The starting design was an antibody Fv modelled against a largely helical surface of a TolC family protein from a Rhodospirillaceae bacterium. Structure-based predictions supplied every contact and outcome described here, and none was measured. Residues are numbered sequentially along each chain, and binder residues are marked VH or VL.

Target: MKLSWQSLLTARNRLDLLENAVNIATEVFISRKKLREAGKETVINVLDAENEVSNAQINYTAASYDERLSIYQLLLSMGRLNPAFLNLS

Starting design: VH: EVQLVESGGGLVKPGGSLRLSCAASGYSSLFRPMHWVRQAPGKGLEWIGYIIPFLGETHYNEKFKTRFTISVDKAKNSAYLQMNSLRAEDTAVYYCTRELRSRYYFAYWGQGTLVTVSS VL: DIQMTQSPSSLSASVGDRVTITCRASEDINEFLAWYQQKPGKVPKLLIYDADNLQTGVPSRFSGTGSGTDYTLTISSLQPEDVATYFCQQYDFLSWTFGQGTKLEIK

Predicted structure:
């Protein structure tokens, strides 16, 4: 149980970092879009920023599934797995 | 800073329907669950369910699953609680809440919106 | 589902008293428990998380203890502004269950 709990804490902290990465990438993208509208940015740099948002979102989504698996692993180790958890997805 | 504002409450007759809104302002994560919780006058708190806006994923307290539906409009940064087949015991203040970053307890609460189900 | 039972349902105490409120879960909740304070006419406010961690900005007279199925909120020296209803809440990551509340009054 303590190893499962530590794994969950690690997964929770990773989600926090990846959410921040999405927020930062999104702010960069918005900023470059505004600069493009003002003629001070290239289309390629706007598209690159948009791709970085997509990549950050993909990384967060994968980590969210890893957290969900860590939760199930913890609940299994505690003997608390029930039918409601099995129907979540 | 997350701020949550509920709206759409009011008086409705038994058997009726009502849709509540929860508007988030400030930076609000699309990736964290937005929860609905209610409190009958002078009573305890009762968790209804949540939605993860980016994923569209919902989870419900089984008590409400057949009558209540949670949805989201990501463009408006808003969540909705659709309540059908309302009964007198559904009279309550309805809150939307958010968890504190990567935690599972409620740190951010709206001011609530009152729903009264009465003839 | 996990049931949360608080005790007592209400209590009166004098300023300066040590007050304890207990919460019992129907199953082992492994310290995944929060305490909330709700003053009359206000929304709930988080006091304690993960059984014994004090939320930022909460006075140090509040503390939490417990493990397994039995948890306790303690106010070491009751103050007049502590008049409120107190709720415990378990979070097993997929459901959230609240105790029925304990109403605290000053004599």
């Amino acid at each position: 149980m303590k190893l499962s709990w530590q794994s969950l804490l690690t997964a929770r902290n990773r989600l926090d970092l990846l959410e921040n990465a999405v927020n930062i990438a999104t702010e960069v993208f918005i900023s470059r879009k505004k600069l493009r509208e003002a003629g001070k940015e290239t289309v390629i740099n706007v598209l690159d920023a948009e791709n970085e948002v997509s990549n950050a979102q993909i990384n967060y989504t994968a980590a969210s599934y890893d957290e969900r698996l860590s939760i199930y692993q913890l609940l299994l180790s505690m003997g608390r797995l029930n039918p409601a958890f099995l129907n979540l997805s | 800073e997350v701020q949550l504002v509920e709206s759409g409450g009011g008086l409705v007759k038994p058997g009726g329907s009502l849709r509540l809104s929860c508007a988030a302002s400030g930076y609000s994560s699309l990736f964290r669950p937005m929860h609905w919780v209610r409190q009958a006058p002078g009573k305890g708190l009762e968790w209804i369910g949540y939605i993860i806006p980016f994923l569209g994923e919902t989870h419900y307290n089984e008590k409400f699953k057949t009558r209540f539906t949670i949805s989201v409009d990501k463009a408006k940064n808003s969540a909705y609680l659709q309540m059908n087949s309302l009964r007198a015991e559904d009279t309550a203040v309805y809150y939307c809440t958010r968890e504190l970053r990567s935690r599972y307890y409620f740190a951010y609460w709206g001011q609530g919106t009152l729903v009264t189900v009465s003839s | 589902d996990i049931q949360m039972t608080q005790s007592p349902s209400s209590l009166s105490a004098s300023v300066g008293d040590r007050v304890t409120i207990t919460c019992r879960a129907s199953e082992d909740i492994n310290e995944f428990l929060a305490w909330y304070q709700q003053k009359p006419g206000k929304v709930p406010k988080l006091l304690i998380y993960d059984a014994d961690n004090l939320q930022t900005g909460v006075p140090s007279r509040f503390s939490g203890t417990g493990s397994g199925t039995d948890y306790t909120l303690t106010i070491s020296s009751l103050q007049p502004e502590d008049v409120a209803t107190y709720f415990c809440q378990q979070y097993d990551f997929l459901s959230w269950t609240f105790g029925q509340g304990t109403k605290l009054e000053i004599k």

The heavy chain made mostly polar contacts. VH Arg32, Glu57 and Arg101 formed salt bridges with target Glu19, Arg68 and Asp16, while VH Phe31 lay against target Val22 and Tyr60. The light chain set VL Phe32, Phe93 and Leu94 on a hydrophobic patch that included target Trp5, Leu8, Ile71, Leu74 and Leu75. A script chose the swaps, and each trial was built on and compared with the current lead, initially this design.

Trial 1 combined VH L55F and S102G with VL I29K and F93R. VH Leu55 had grazed target Thr61 and Ser64, and the backbone of VH Ser102 had hydrogen-bonded to target Arg12. VL Ile29 had brushed target Arg80, and VL Phe93 had covered target Leu8, Ile71 and Leu74. The variant ranked lower, with no reliable pose. Putting a charged arginine on a hydrophobic patch was a plausible cause, though the swaps could not be judged separately.

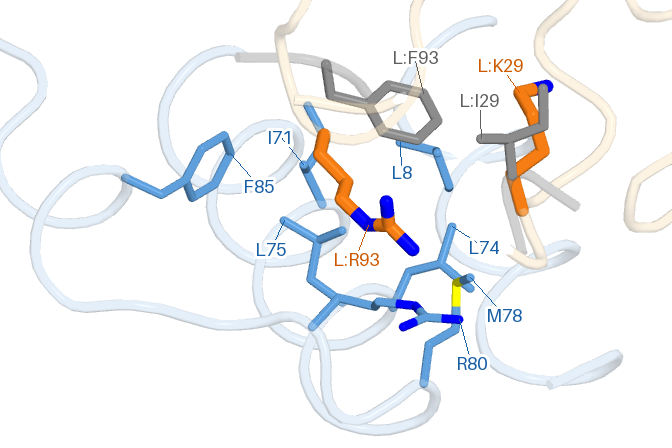
VL F93R and I29K near target Leu8, Ile71, Leu74 and Arg80, with old side chains gray, new ones orange and target residues blue. Only one of the repeated predictions is pictured each time, with dashes for its possible hydrogen bonds; the text goes by what most predictions agree on, which may be fewer bonds.

Trial 2 made VH S29D and E57D, replacing a serine hydrogen-bonded to target Glu19 and the glutamate paired with target Arg68. The ranking was essentially unchanged, and the current lead stayed. VH Asp29 found no stable partner, but VH Asp57 kept the salt bridge. The shorter acid could evidently still reach, and the serine's hydrogen bond seemed dispensable.

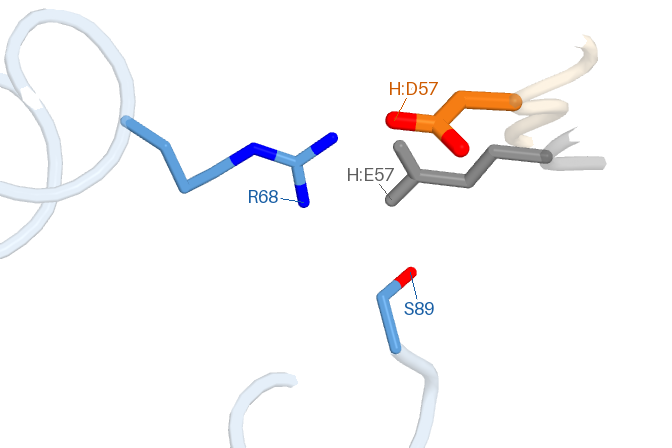
VH E57D with target Arg68 and Ser89.

Trial 3 brought in VH R32V, VH S102E and VL F93D. The old residues had supplied, respectively, the salt bridge to target Glu19, the backbone bond to target Arg12 and the packing around target Ile71. This design came out behind in the prediction and could not be placed with confidence. Losing a charge pair could have hurt, as could burying aspartate, which is costly to strip of water.

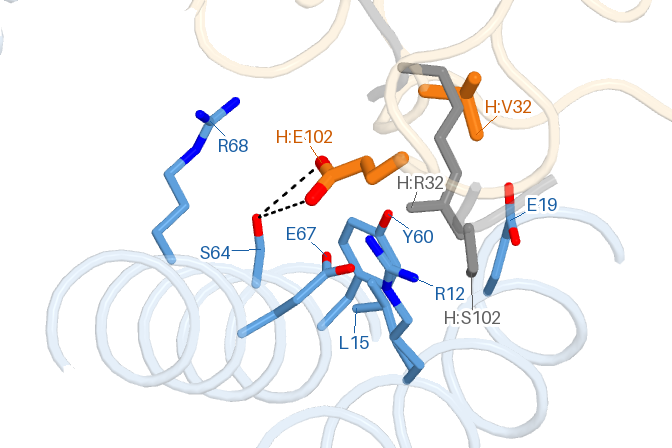
VH S102E and R32V among target residues including Arg12, Glu19 and Glu67.

In trial 4, VL N30L replaced an asparagine resting on target Met1 and Met78, and VL F93H changed the phenylalanine on the hydrophobic patch. The pair ranked lower and gave no dependable pose. Histidine keeps a flat ring but is smaller and more polar, so it may have suited the aliphatic surface poorly. The leucine could also have contributed.

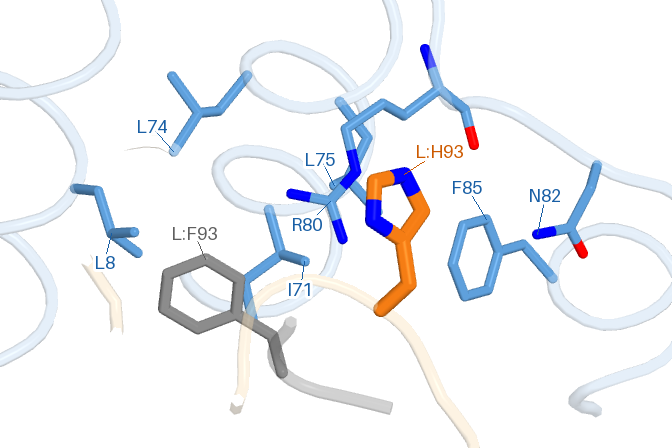
VL F93H, laid onto the earlier design's pose, near target Leu8, Ile71, Leu74 and Leu75.

Trial 5 paired VH L55D, at the light contact with target Thr61 and Ser64, with VL F32L, where the ring had lain against target Trp5 and Leu74. The prediction put it behind the current lead and left its placement uncertain. Leucine offers tryptophan less flat surface than phenylalanine does, which might explain the loss, as might the new charge on VH.

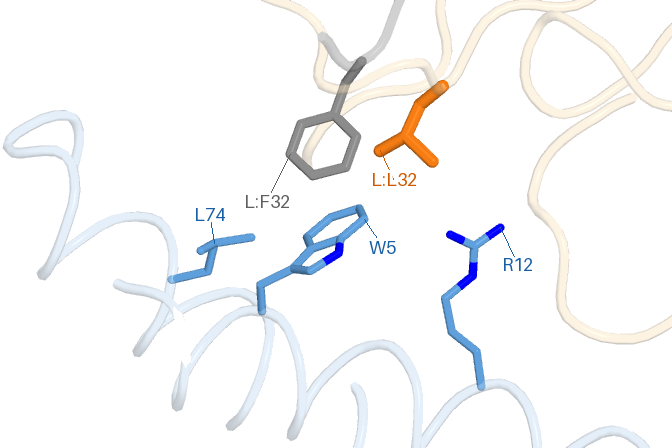
VL F32L with target Trp5, Arg12 and Leu74.

Trial 6 tested VH S102G alongside VL D28Y. Both old residues had made backbone hydrogen bonds, the serine to target Arg12 and the aspartate to target Arg80. The variant ranked higher and became the current lead, carrying both swaps forward. VL Tyr28 kept its backbone bond and added packing against target Met1 and Met78, whereas VH Gly102 only skimmed target Arg12 and Asp16. The added nonpolar contact was the more visible explanation, but neither swap was isolated. The glycine, also present in trial 1, was at least tolerable here.

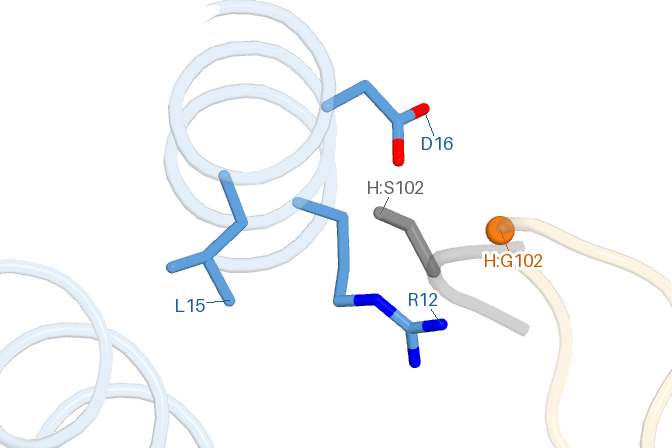
VH S102G beside target Arg12, Leu15 and Asp16.

Trial 7 introduced VH F31I and VL L94T. VH Phe31 had lain against target Glu19, Val22 and Tyr60, with a backbone bond to the last, and VL Leu94 had touched target Leu75. The design ranked far lower, and no trustworthy pose emerged. Both swaps shrank a hydrophobic side chain, perhaps removing too much packing from this particular arrangement.

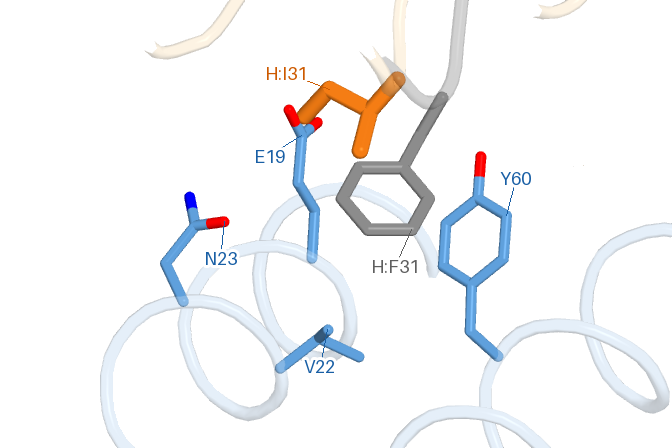
VH F31I, laid onto the earlier design's pose, with target Glu19, Val22, Asn23 and Tyr60.

Trial 8 placed VH F31I with VH L30N and I52R. Unlike VH Phe31, neither VH Leu30 nor VH Ile52 had held a lasting target contact. The combination came out behind in the prediction, again without a settled pose. Sharing F31I with trial 7 suggested that the ring mattered in this lead, although the accompanying swaps left that unproven.

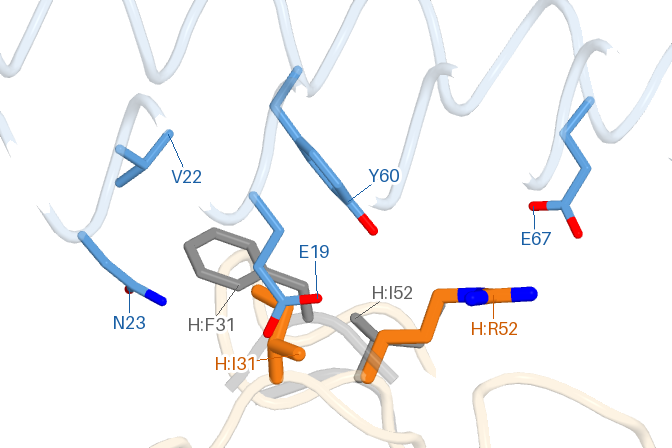
VH F31I and I52R, laid onto the earlier design's pose, near target Glu19, Val22, Tyr60 and Glu67.

Trial 9 made VH S29Y, VH E57R and VL D92T. These replaced the serine bonded to target Glu19 and the acids paired with target Arg68 and Arg80. The design came out ahead in the prediction, and all three swaps entered the current lead.

The binder had shifted on the target. VH Tyr29 just reached target Ile30, and VH Arg57 hydrogen-bonded to target Ser64 despite lying near the like charge of target Arg68. VL Thr92 met target Trp5 and made a backbone bond to target Arg12. Elsewhere, VH Tyr50 and Arg103 gained hydrogen bonds to target Arg68 and Asn13. VH Arg101 lost its bonds to target Asp16 and Asn20, and VH Arg103 its backbone bond to target Arg12. The new overall fit apparently outweighed the salt bridges given up.

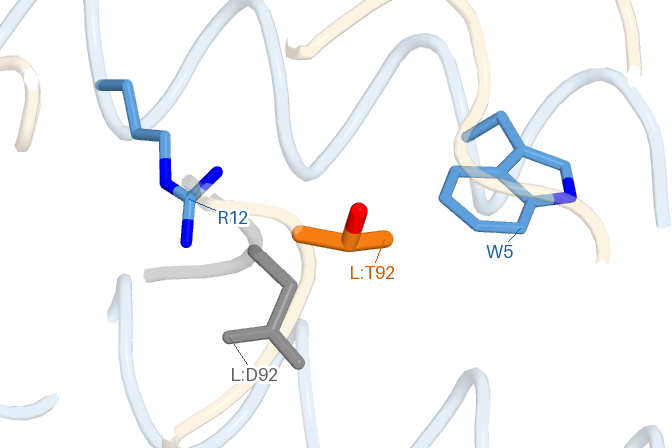
VL D92T with target Trp5 and Arg12, the old binder laid onto the new pose.

Trial 10 combined VH Y27Q, at a position with no consistent target contact, with VL F93W. VL Phe93 now sat among target Trp5, Ile71, Leu74, Leu75 and Met78. The ranking fell far below the current lead, and the pose became unreliable. The bulkier indole may not have fitted that pocket, though losing VH Tyr27 could also have disturbed its own loop.

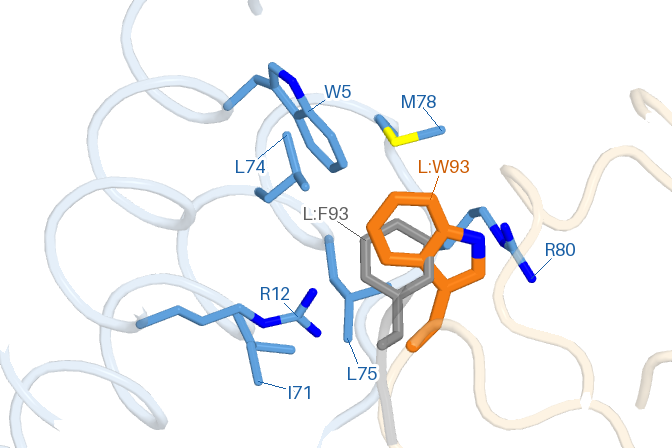
VL F93W among target Trp5, Ile71, Leu74, Leu75 and Met78.

Trial 11 tried VH F54M and R57Y with VL Y91L and L94F. VH Phe54 had rested on target Gln57, and VH Arg57 had bonded to target Ser64. VL Tyr91 had made a backbone bond to target Arg12, and VL Leu94 had contacted target Ile71 and Tyr72. This variant came out far behind in the prediction, with no credible placement. With contacts altered on both chains at once, no single cause stood out.

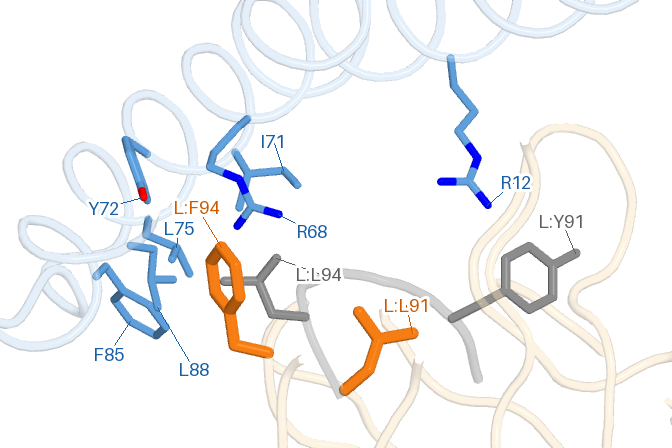
VL L94F and Y91L near target Arg12, Ile71, Tyr72 and Leu75.

Trial 12 brought together the swaps of trials 7 and 8: VH L30N, F31I and I52R, and VL L94T. In the current lead, VH Leu30 and Ile52 had no stable target partners, VH Phe31 packed only against target Val22, and VL Leu94 lay on target Ile71 and Tyr72. The design ranked far higher and became the current lead with all four swaps.

VH Ile31 nestled among target Glu19, Val22, Gln57 and Tyr60. VH Arg52 was long enough to lie against target Ser64 and hydrogen-bond to Tyr60. VL Thr94 retained target Ile71, VH Asn30 made no steady contact, and VH Leu55 lost its packing on target Thr61. The shift in trial 9 had probably created a setting that suited these residues, although they had never been tried all together before. Swaps that lost in one background could therefore win in another.

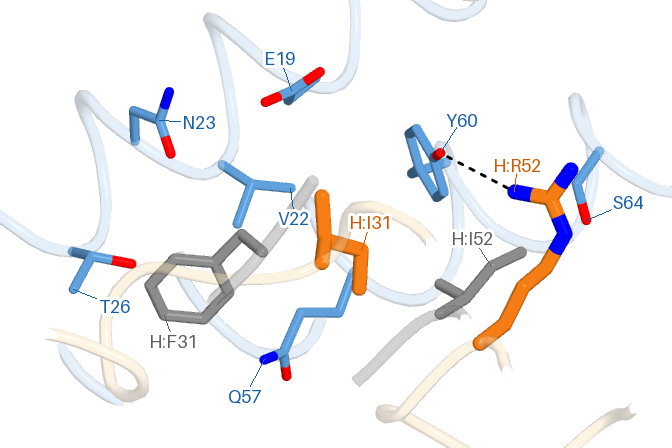
VH F31I and I52R with target Glu19, Val22, Gln57, Tyr60 and Ser64.

Trial 13 consisted of VH R101S, VH Y104E and VL E27D. VH Arg101 had leaned on target Asp16, VH Tyr104 had packed against target Arg12 and Glu67 while hydrogen-bonding to the latter, and VL Glu27 had paired with target Arg80. The result ranked far lower and lacked a convincing pose. Replacing the tyrosine with an acid likely cost packing and repelled target Glu67, though the other swaps also shortened contacting side chains.

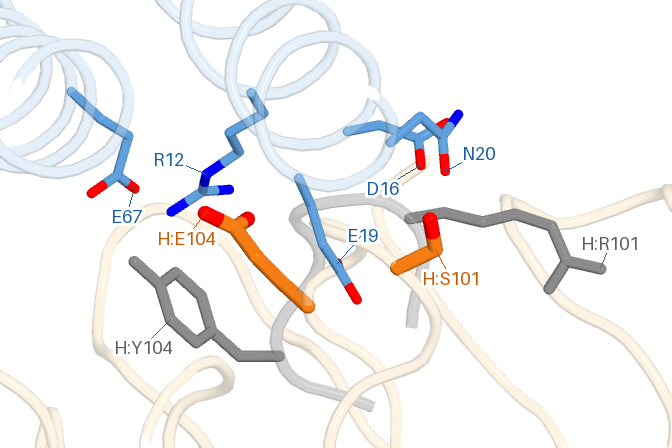
VH R101S and Y104E, laid onto the earlier design's pose, near target Arg12, Asp16 and Glu67.

Trial 14 made VH S28T, where the serine had grazed target Thr26, and VH G56D, where the glycine had no regular partner. It came out about level in the prediction and was not kept. VH Thr28 brushed target Glu27 and Ile30, while VH Asp56 stayed unengaged. VH Asn30 and Ile31 gained hydrogen bonds to target Asn23, and VH Arg32 a salt bridge to target Asp16. Those gains may have been offset by lost contacts of VH Ile31, VH Arg101 and VL Phe93 with target Gln57, Asp16 and Arg12, respectively.

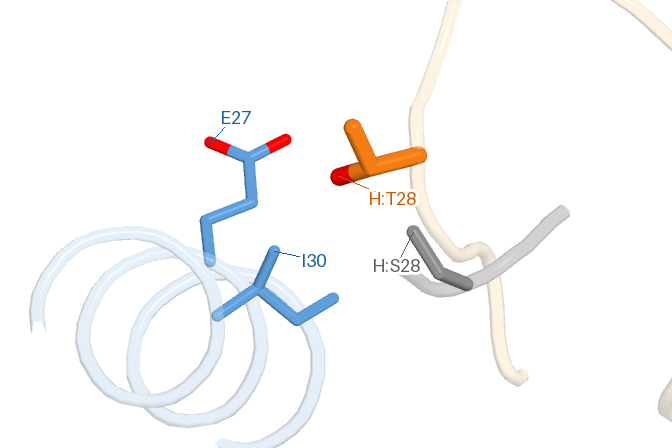
VH S28T with target Glu27 and Ile30, the old binder laid onto the new pose.

Trial 15 joined VH R103F and Y104S to VL T92S and F93W. All four old residues had contacted target Arg12. VH Arg103 had also bonded to target Asn13 and VH Tyr104 to target Glu67, while VL Thr92 had touched target Trp5 and VL Phe93 had filled the hydrophobic pocket. The prediction placed the variant far behind, without a secure pose. Disturbing both the pocket and the cluster around target Arg12 was probably too much, though the blame could not be divided.

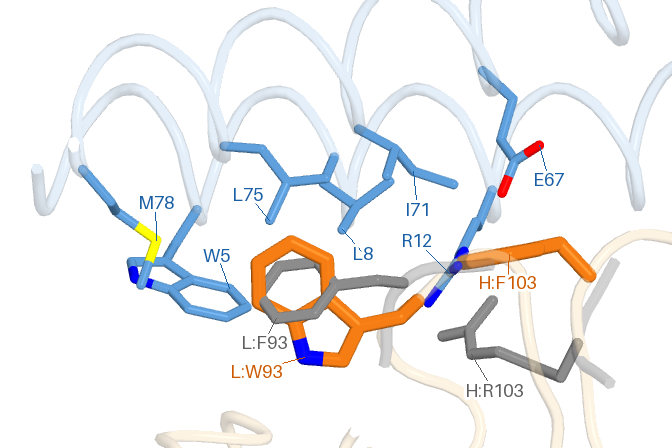
VL F93W and VH R103F, laid onto the earlier design's pose, near target Trp5, Arg12, Glu67 and Ile71.

Trial 16 applied VH L100E with VL E31D and D52S, all at positions lacking steady target contact. It ranked about the same, so the current lead stood. The new side chains likewise stayed off the target, which probably explained the small effect, although VH Arg103 lost its packing on target Arg12.

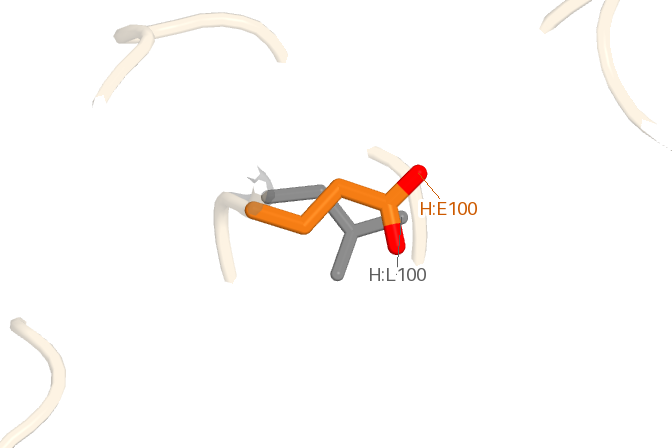
VH L100E, with no target residue close enough to be drawn.

The best design overall came from trial 12. It ranked far higher than the start and had a confidently predicted interface, carrying VH S29Y, L30N, F31I, I52R, E57R and S102G with VL D28Y, D92T and L94T.

Final design: VH: EVQLVESGGGLVKPGGSLRLSCAASGYSYNIRPMHWVRQAPGKGLEWIGYIRPFLGRTHYNEKFKTRFTISVDKAKNSAYLQMNSLRAEDTAVYYCTRELRGRYYFAYWGQGTLVTVSS VL: DIQMTQSPSSLSASVGDRVTITCRASEYINEFLAWYQQKPGKVPKLLIYDADNLQTGVPSRFSGTGSGTDYTLTISSLQPEDVATYFCQQYTFTSWTFGQGTKLEIK

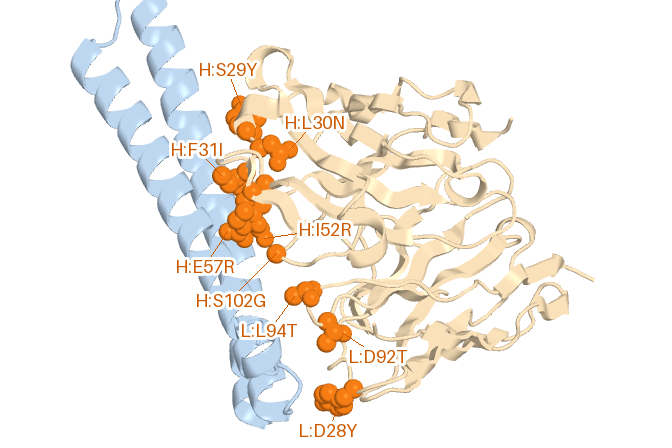
The whole final complex, with the target pale blue, the binder pale orange and side chains that differ from the start as orange spheres.

The predictions favored broad nonpolar coverage of the target's hydrophobic patch. VL Phe93 sat among target Trp5, Ile71, Leu74, Leu75 and Met78, and VL Phe32 covered target Trp5, Leu8 and Leu9, with VL Tyr28 and Thr92 also meeting the tryptophan. Every variant with a charged, more polar or larger residue at VL position 93 ranked lower, although each included other swaps.

Target Arg12 was a hub, accepting packing from VH Arg103 and Tyr104 and bonding to the backbone of VL residues 91 to 93. Around it, the predictions favored an aromatic hydrogen-bond donor at VH 104 for target Glu67, a positive side chain at VH 32 for target Glu19, and an acid at VL 27 for target Arg80. In the final pose, a branched hydrophobic residue at VH 31 suited target Val22 and Tyr60, and long donors at VH 52 and 57 reached target Tyr60 and Ser64.

The changes to avoid, on these predictions, were those that disturbed the two VL phenylalanines, stripped the ring from VH 104 or placed an acid beside target Glu67. Individual salt bridges could be traded for a better overall fit, and the value of a side chain appeared to depend on the pose and neighbors it was tried with.